Learning from substitutions in a minibinder for a MaoC-like domain-containing protein

The target is a MaoC-like domain-containing protein from Gammaproteobacteria.

Target sequence: MLYLEDLHVGDRFISRAYEMTVDEIKQFAHQFDPQPFHTNEIEAANHPIFKGLAASGWHTSAVTMRLWTECFPVAYGLIGSEAQVRWPRPTRAGDQIHVEVEITEIKPSKSKPDRAIVSYTTETLNQNGEAVLLGNTKILVFSKNYRPDL
Starting binder sequence: SEALRNLANQIKYLAETREEVLKMIKKLKRQLKAAEAAGGKAKELIASLKKQIKAYKKAARRVAESAQKRVERYEKLKRAQ

Every structure and every outcome below is computed by a structure prediction model; no binding has been measured in an assay.

How would R70H, on the binder's helix 2, change the interaction with the target? It likely wouldn't change it: the prediction is about level with the starting design, which stays the running best. R70 hydrogen-bonds to the backbone of the target's R12. H70 loses that bond and makes only slight contact with the target's R12 and F13, while the binder's Q10 newly packs against F13. Perhaps that small gain offsets the loss.

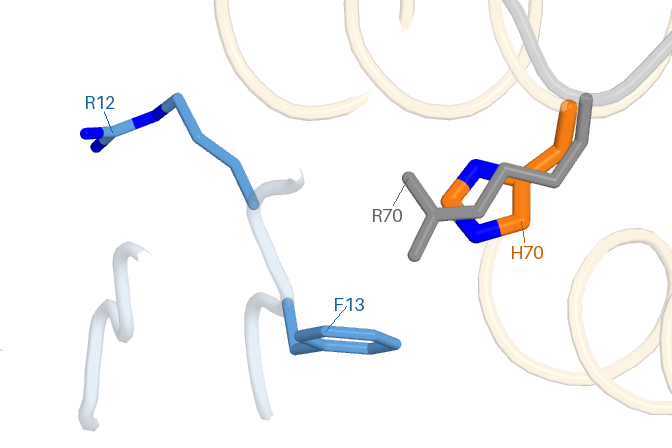
The R70H substitution, old side chain gray and new one orange, beside the target's R12 and F13 in blue. The close-ups each come from a single predicted structure, whose polar contacts are dashed; the description keeps to bonds found in a majority of the models.

Now the same position with the opposite charge: does R70E help or hurt? It hurts, and by a large margin in the prediction, so the running best still has R70. The arginine's bond to the backbone of the target's R12 has no dependable replacement, because the model settles on no trustworthy placement for this variant. Reversing the charge may be part of the trouble, but without a reliable pose the contacts can't confirm it.

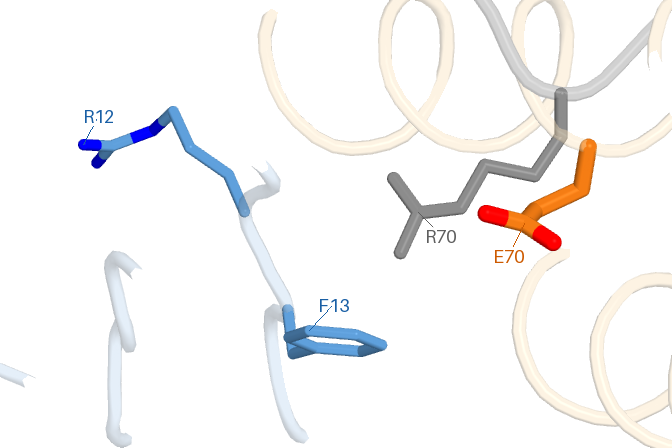
The R70E substitution, shown with the target's R12 and F13.

Rate T17N, in the middle of helix 1, as a modification to the binder's binding. Harmful, most likely, and strongly so by prediction; T17 stays. In the running best, T17 only grazes the target's I14, S15 and R16. N17 leaves the model without a pose it trusts. Asparagine is the more polar side chain, which may suit this spot poorly, though that is an inference the contacts can't test.

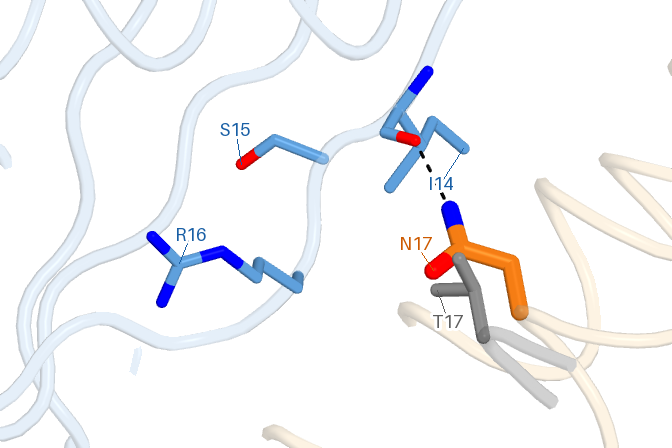
The T17N substitution, shown with the target's I14, S15 and R16.

Tell me what R70W does to affinity for the target. The prediction lowers it, plainly rather than drastically, and the running best is unchanged. R70's hydrogen bond to the backbone of the target's R12 goes, and W70 packs against the target's F13 instead. Two aromatic rings in contact sound attractive, yet here they don't make up the difference. A likely reason is that the large, mostly nonpolar ring can't replace what the arginine offers.

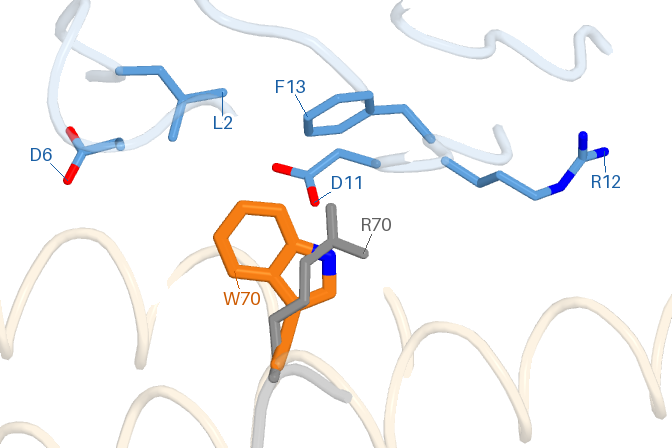
The R70W substitution, shown with the target's L2, D6, D11, R12 and F13.

Answer with up, down, or flat: how does the R62K variant, changed on helix 2, affect binding? Down, and far down, in the prediction; R62 is kept. R62 forms a salt bridge with the target's E100 while sitting near the like-charged R12. Lysine keeps the positive charge, yet the model finds no reliable pose for it. Charge alone, then, seems not to be enough at this position, and the contacts don't show what else is missing.

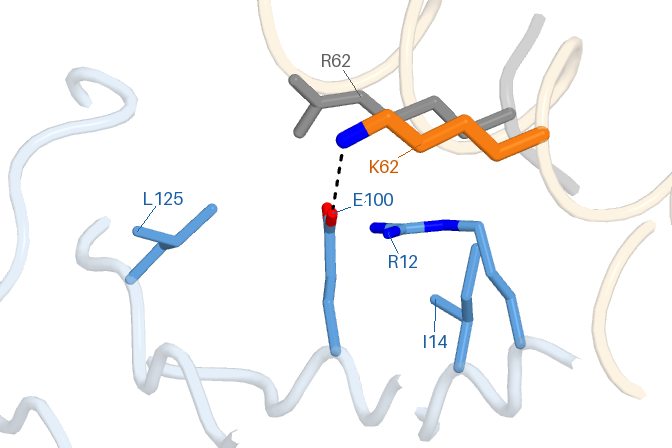
The R62K substitution, shown with the target's R12, I14, E100 and L125.

How would Y56H, also on helix 2, change the interaction? It would weaken it, with a large predicted drop, so the running best keeps its tyrosine. Y56 packs against the target's Q127. With H56 the predicted complex is no longer one to rely on, so no new contact can be read from it. Histidine's ring is smaller and more polar, which may make it a poorer packing surface.

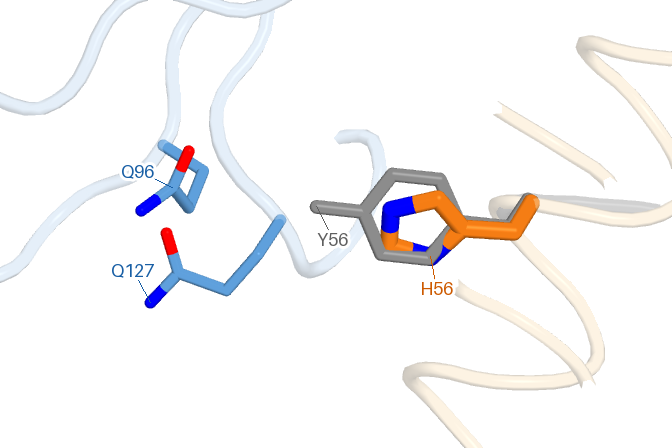
The Y56H substitution, with the variant laid onto the earlier design's pose, beside the target's Q96 and Q127.

Does R73Q, near the end of helix 2, help or hurt? It hurts, again by a wide predicted margin, and R73 remains. That arginine does several jobs: it packs against the target's H8, hydrogen-bonds to it, and forms a salt bridge with the target's D11. Glutamine is polar but uncharged, so it can't form that salt bridge. This probably matters, although the variant has no trustworthy pose in which to check.

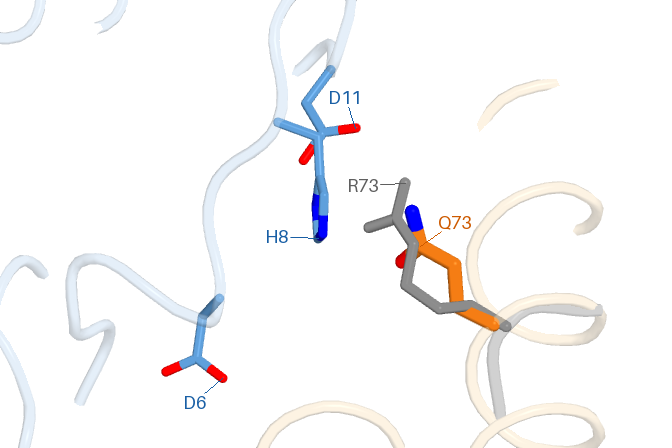
The R73Q substitution, with the variant laid onto the earlier design's pose, beside the target's D6, H8 and D11.

Rate N6R, early in helix 1, as a modification. Harmful, most likely, with a steep predicted loss; the running best keeps N6. The asparagine hydrogen-bonds both to the target's D6 and to the backbone of its M1. A positive arginine might be expected to like the negative D6, but the model can't place this variant with confidence. The much longer side chain may simply not fit where the asparagine did.

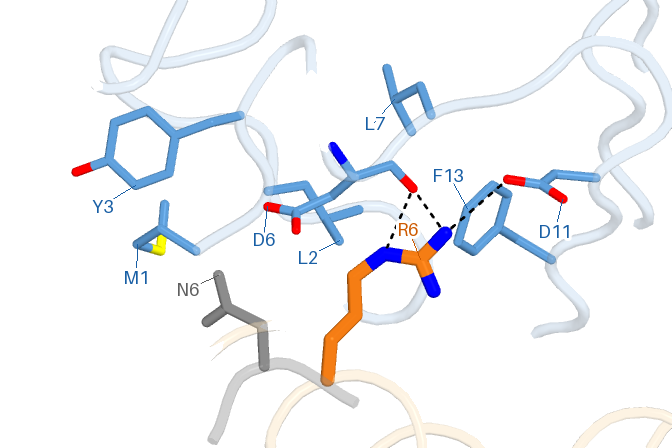
The N6R substitution, shown with the target's M1, L2, Y3, D6, L7, D11 and F13.

Tell me what T17P does to affinity. The prediction lowers it, by a plain margin, and T17 stays. P17 itself touches more than the threonine did, packing against the target's I14 and S15. Elsewhere, however, the binder's Y13 loses its contact with S15 and its hydrogen bond to the backbone of R16, and N6 loses its bond to the backbone of M1. Proline fits poorly inside a helix, so a disturbed helix 1 is a reasonable guess.

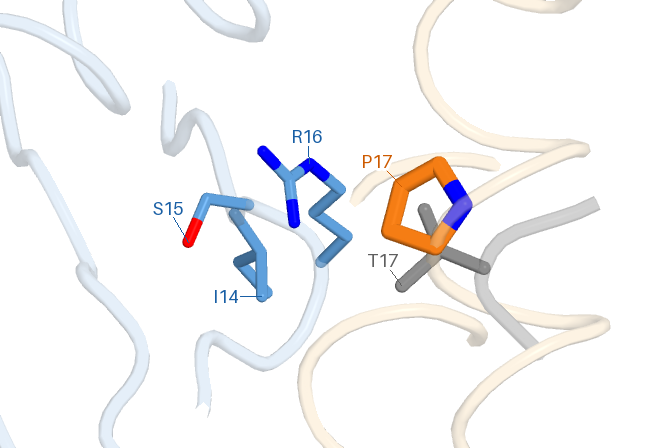
The T17P substitution, shown with the target's I14, S15 and R16.

Up, down, or flat: how does R70V affect binding? Down in the prediction, by a plain margin, leaving the running best as it was. V70 makes no lasting contact with the target, and the bond to the backbone of R12 is gone. The short, nonpolar valine can't form such a bond through its side chain, which probably explains part of the loss.

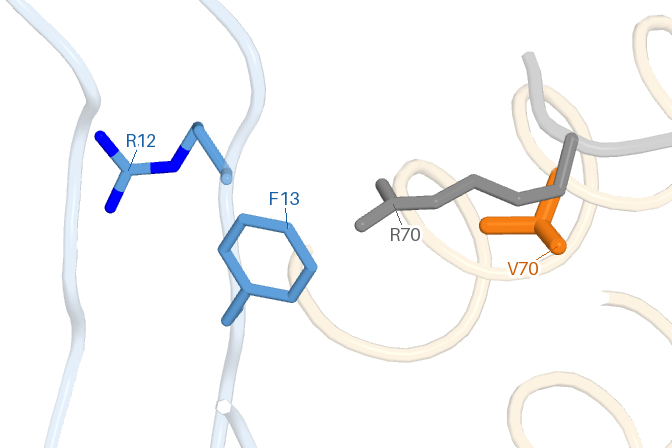
The R70V substitution, shown with the target's R12 and F13.

How would Q10M, on helix 1, change the interaction? It would weaken it, and the predicted loss is large; Q10 is retained. This is a puzzle, because Q10 packs against the target's L2, while M10 packs against both L2 and F13. More nonpolar contact would usually look like progress. The contacts don't explain this result.

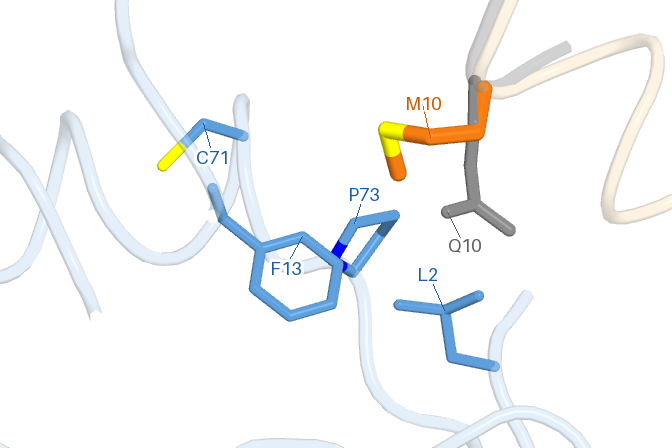
The Q10M substitution, shown with the target's L2, F13, C71 and P73.

Back to position 56: does Y56F help or hurt? It helps, and by a large predicted margin, so the design carrying F56 becomes the running best. The listed contact is the same before and after: the ring packs against the target's Q127. Tyrosine's hydroxyl makes no hydrogen bond to the target here, so losing that polar group may cost nothing and make the ring easier to bury.

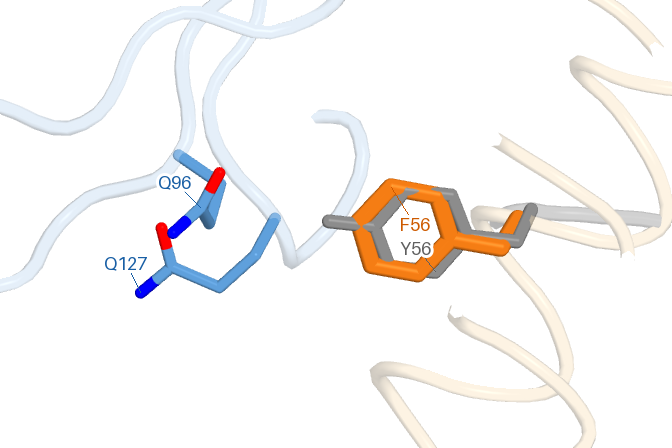
The Y56F substitution, shown with the target's Q96 and Q127.

With F56 in place, rate A59Y, one turn further along helix 2. Harmful, most likely, with a large predicted drop, so A59 stays for now. The alanine barely reaches the target's H98, whereas Y59 packs against Q127. But the whole pose moves: the binder's N6 gives up its bonds to D6 and to the backbone of M1, bonding to the backbone of R12 instead. The large ring may be forcing that shift.

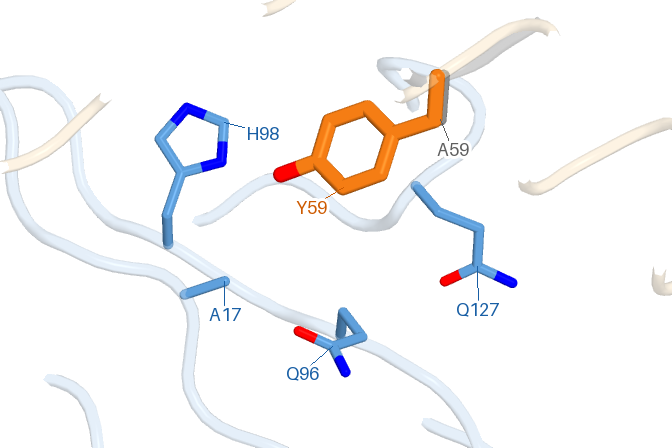
The A59Y substitution, with the old binder laid onto the new pose, beside the target's A17, Q96, H98 and Q127.

Tell me what M24R, towards the end of helix 1, does to affinity. The prediction lowers it, by a plain margin, and M24 is kept. The methionine lies only at the edge of contact with the target's Q96, and R24 hydrogen-bonds to that same residue. A new bond, then, with a worse result. Placing a charge where a nonpolar side chain sat may cost more than the bond returns.

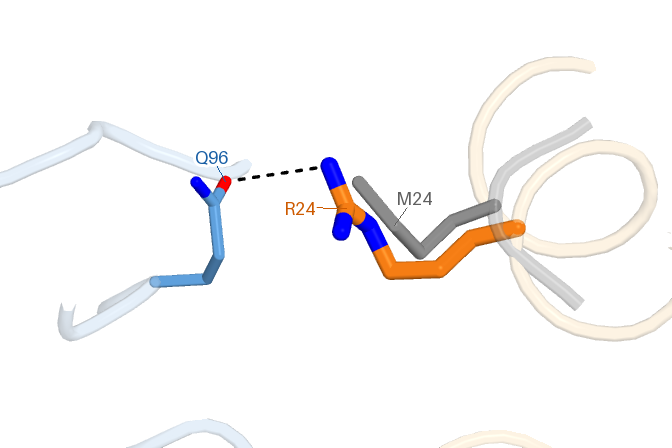
The M24R substitution, shown with the target's Q96.

Up, down, or flat: how does Y13H, on helix 1, affect binding? Flat, as predicted, so the running best is not replaced. Y13 packs against the target's S15, E70 and C71 and hydrogen-bonds to the backbone of R16. H13 still packs against C71 and bonds to the backbone of E70 instead. One polar aromatic ring stands in for another, which may be why the losses, including two contacts near the start of helix 1, roughly balance out.

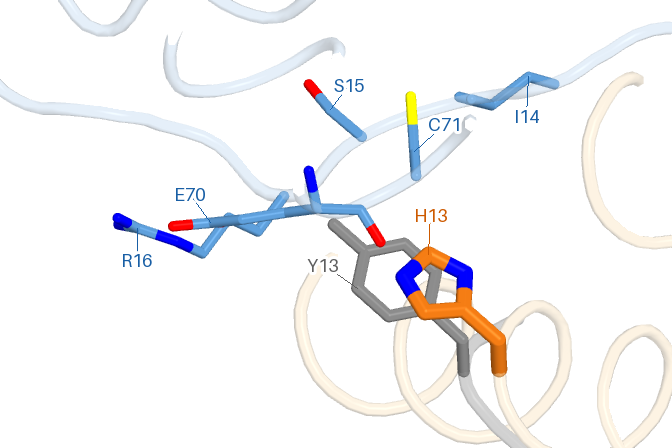
The Y13H substitution, shown with the target's I14, S15, R16, E70 and C71.

How would R62Q change the interaction? It would weaken it, with a large predicted loss, and R62 stays. In the running best this arginine packs against the target's E100 as well as forming a salt bridge with it. Uncharged glutamine can't form the bridge, and the model offers no dependable pose for the variant. Losing the charge is a likely part of the cause.

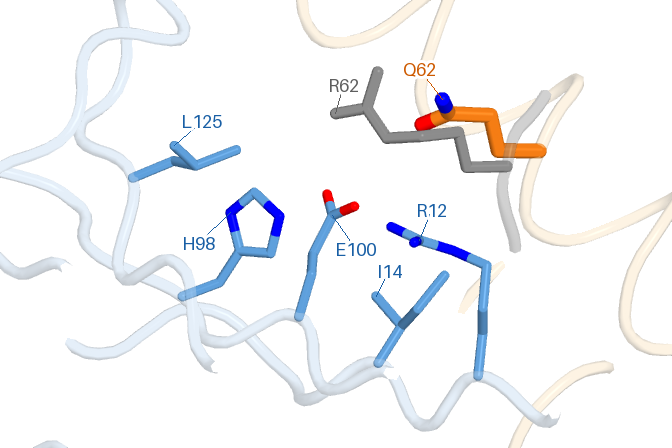
The R62Q substitution, with the variant laid onto the earlier design's pose, beside the target's R12, I14, H98, E100 and L125.

Does A3G, near the start of helix 1, help or hurt? It hurts, by a plain predicted margin, so A3 is kept. Both residues make only faint contact with the target's D6, so the interface says little about the difference. Glycine is more flexible than alanine and favors helices less, so a looser helix end is a fair inference.

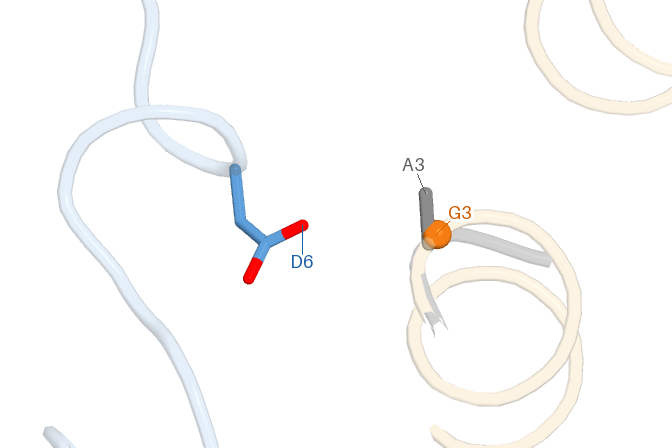
The A3G substitution, shown with the target's D6.

Position 17 again: rate T17V as a modification to the binder's binding. Beneficial, most likely, by a plain predicted margin, and the running best now carries both F56 and V17. Where T17 only brushed the target, V17 packs against S15 and R16. Valine is about threonine's size but nonpolar, which may suit close packing here while leaving the helix intact.

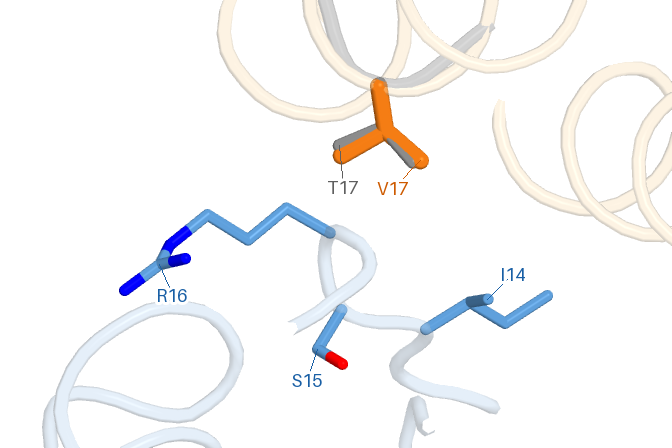
The T17V substitution, shown with the target's I14, S15 and R16.

Tell me what A59Y does to affinity now that V17 is present. The prediction raises it, by a plain margin, and this design becomes the running best. Y59 packs against the target's I14 and H98 and hydrogen-bonds to the backbone of S15 and A17. The binder's M24 gains packing against Q96, while Q10 loses its contact with L2. The same substitution fell far short in the earlier round, when position 17 was still threonine. So its value seems to depend on its surroundings, though the contacts don't show how V17 makes the difference.

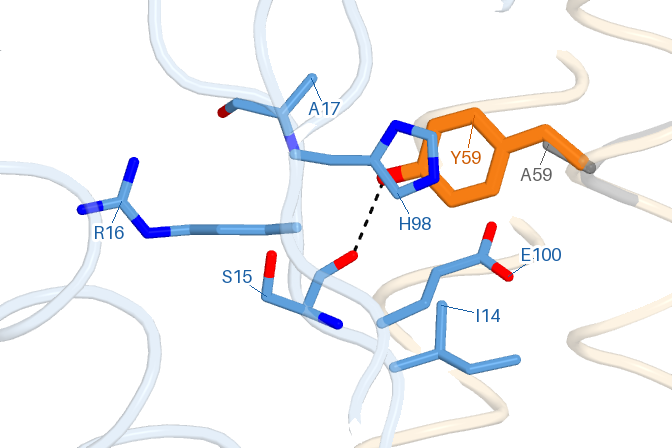
The A59Y substitution, shown with the target's I14, S15, R16, A17, H98 and E100.

That last design is the overall best, predicted to be far better than the start, with three substitutions: T17V, Y56F and A59Y.

Final binder sequence: SEALRNLANQIKYLAEVREEVLKMIKKLKRQLKAAEAAGGKAKELIASLKKQIKAFKKYARRVAESAQKRVERYEKLKRAQ

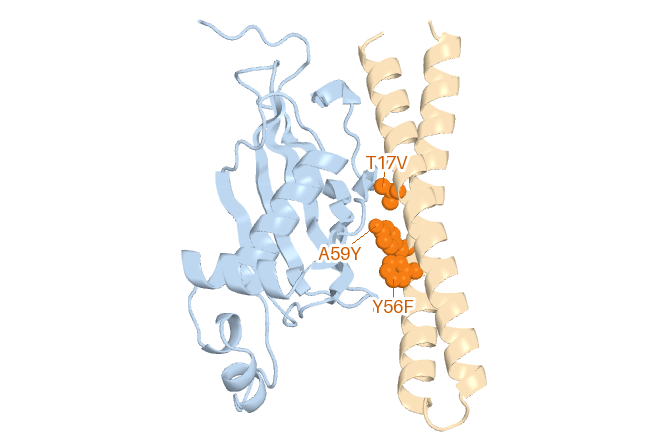
The whole final complex, target pale blue and binder pale orange, with the side chains at positions 17, 56 and 59 as orange spheres.

What, then, does this target want from a binder? On helix 2, the predictions favor arginine at 62 and 73, facing the target's acidic E100 and D11. Glutamine fails badly at both, and lysine fails badly at 62, so a positive charge alone is not a safe substitute there. At 70, arginine remains a sound choice. Histidine holds level, valine and tryptophan do worse, and glutamate does far worse.

At 56, the predictions favor a nonpolar aromatic ring against Q127: phenylalanine over tyrosine, with histidine to be avoided. At 59, tyrosine can reach both nonpolar and backbone partners, but it is favored only alongside V17, so the two are best considered together.

On helix 1, position 17 favors a compact nonpolar side chain that suits a helix; asparagine and proline both lose ground. N6 bridges D6 and the backbone of M1, and a long arginine is a poor replacement. Position 13 accepts tyrosine or histidine about equally. Keep Q10, M24 and A3, with the caution that each was tested by only one substitution and that the Q10 result has no clear explanation.

The broader lesson is to avoid judging a substitution by its own new contacts. W70, P17, M10 and R24 all gain a contact at the target, and all are predicted to bind less well.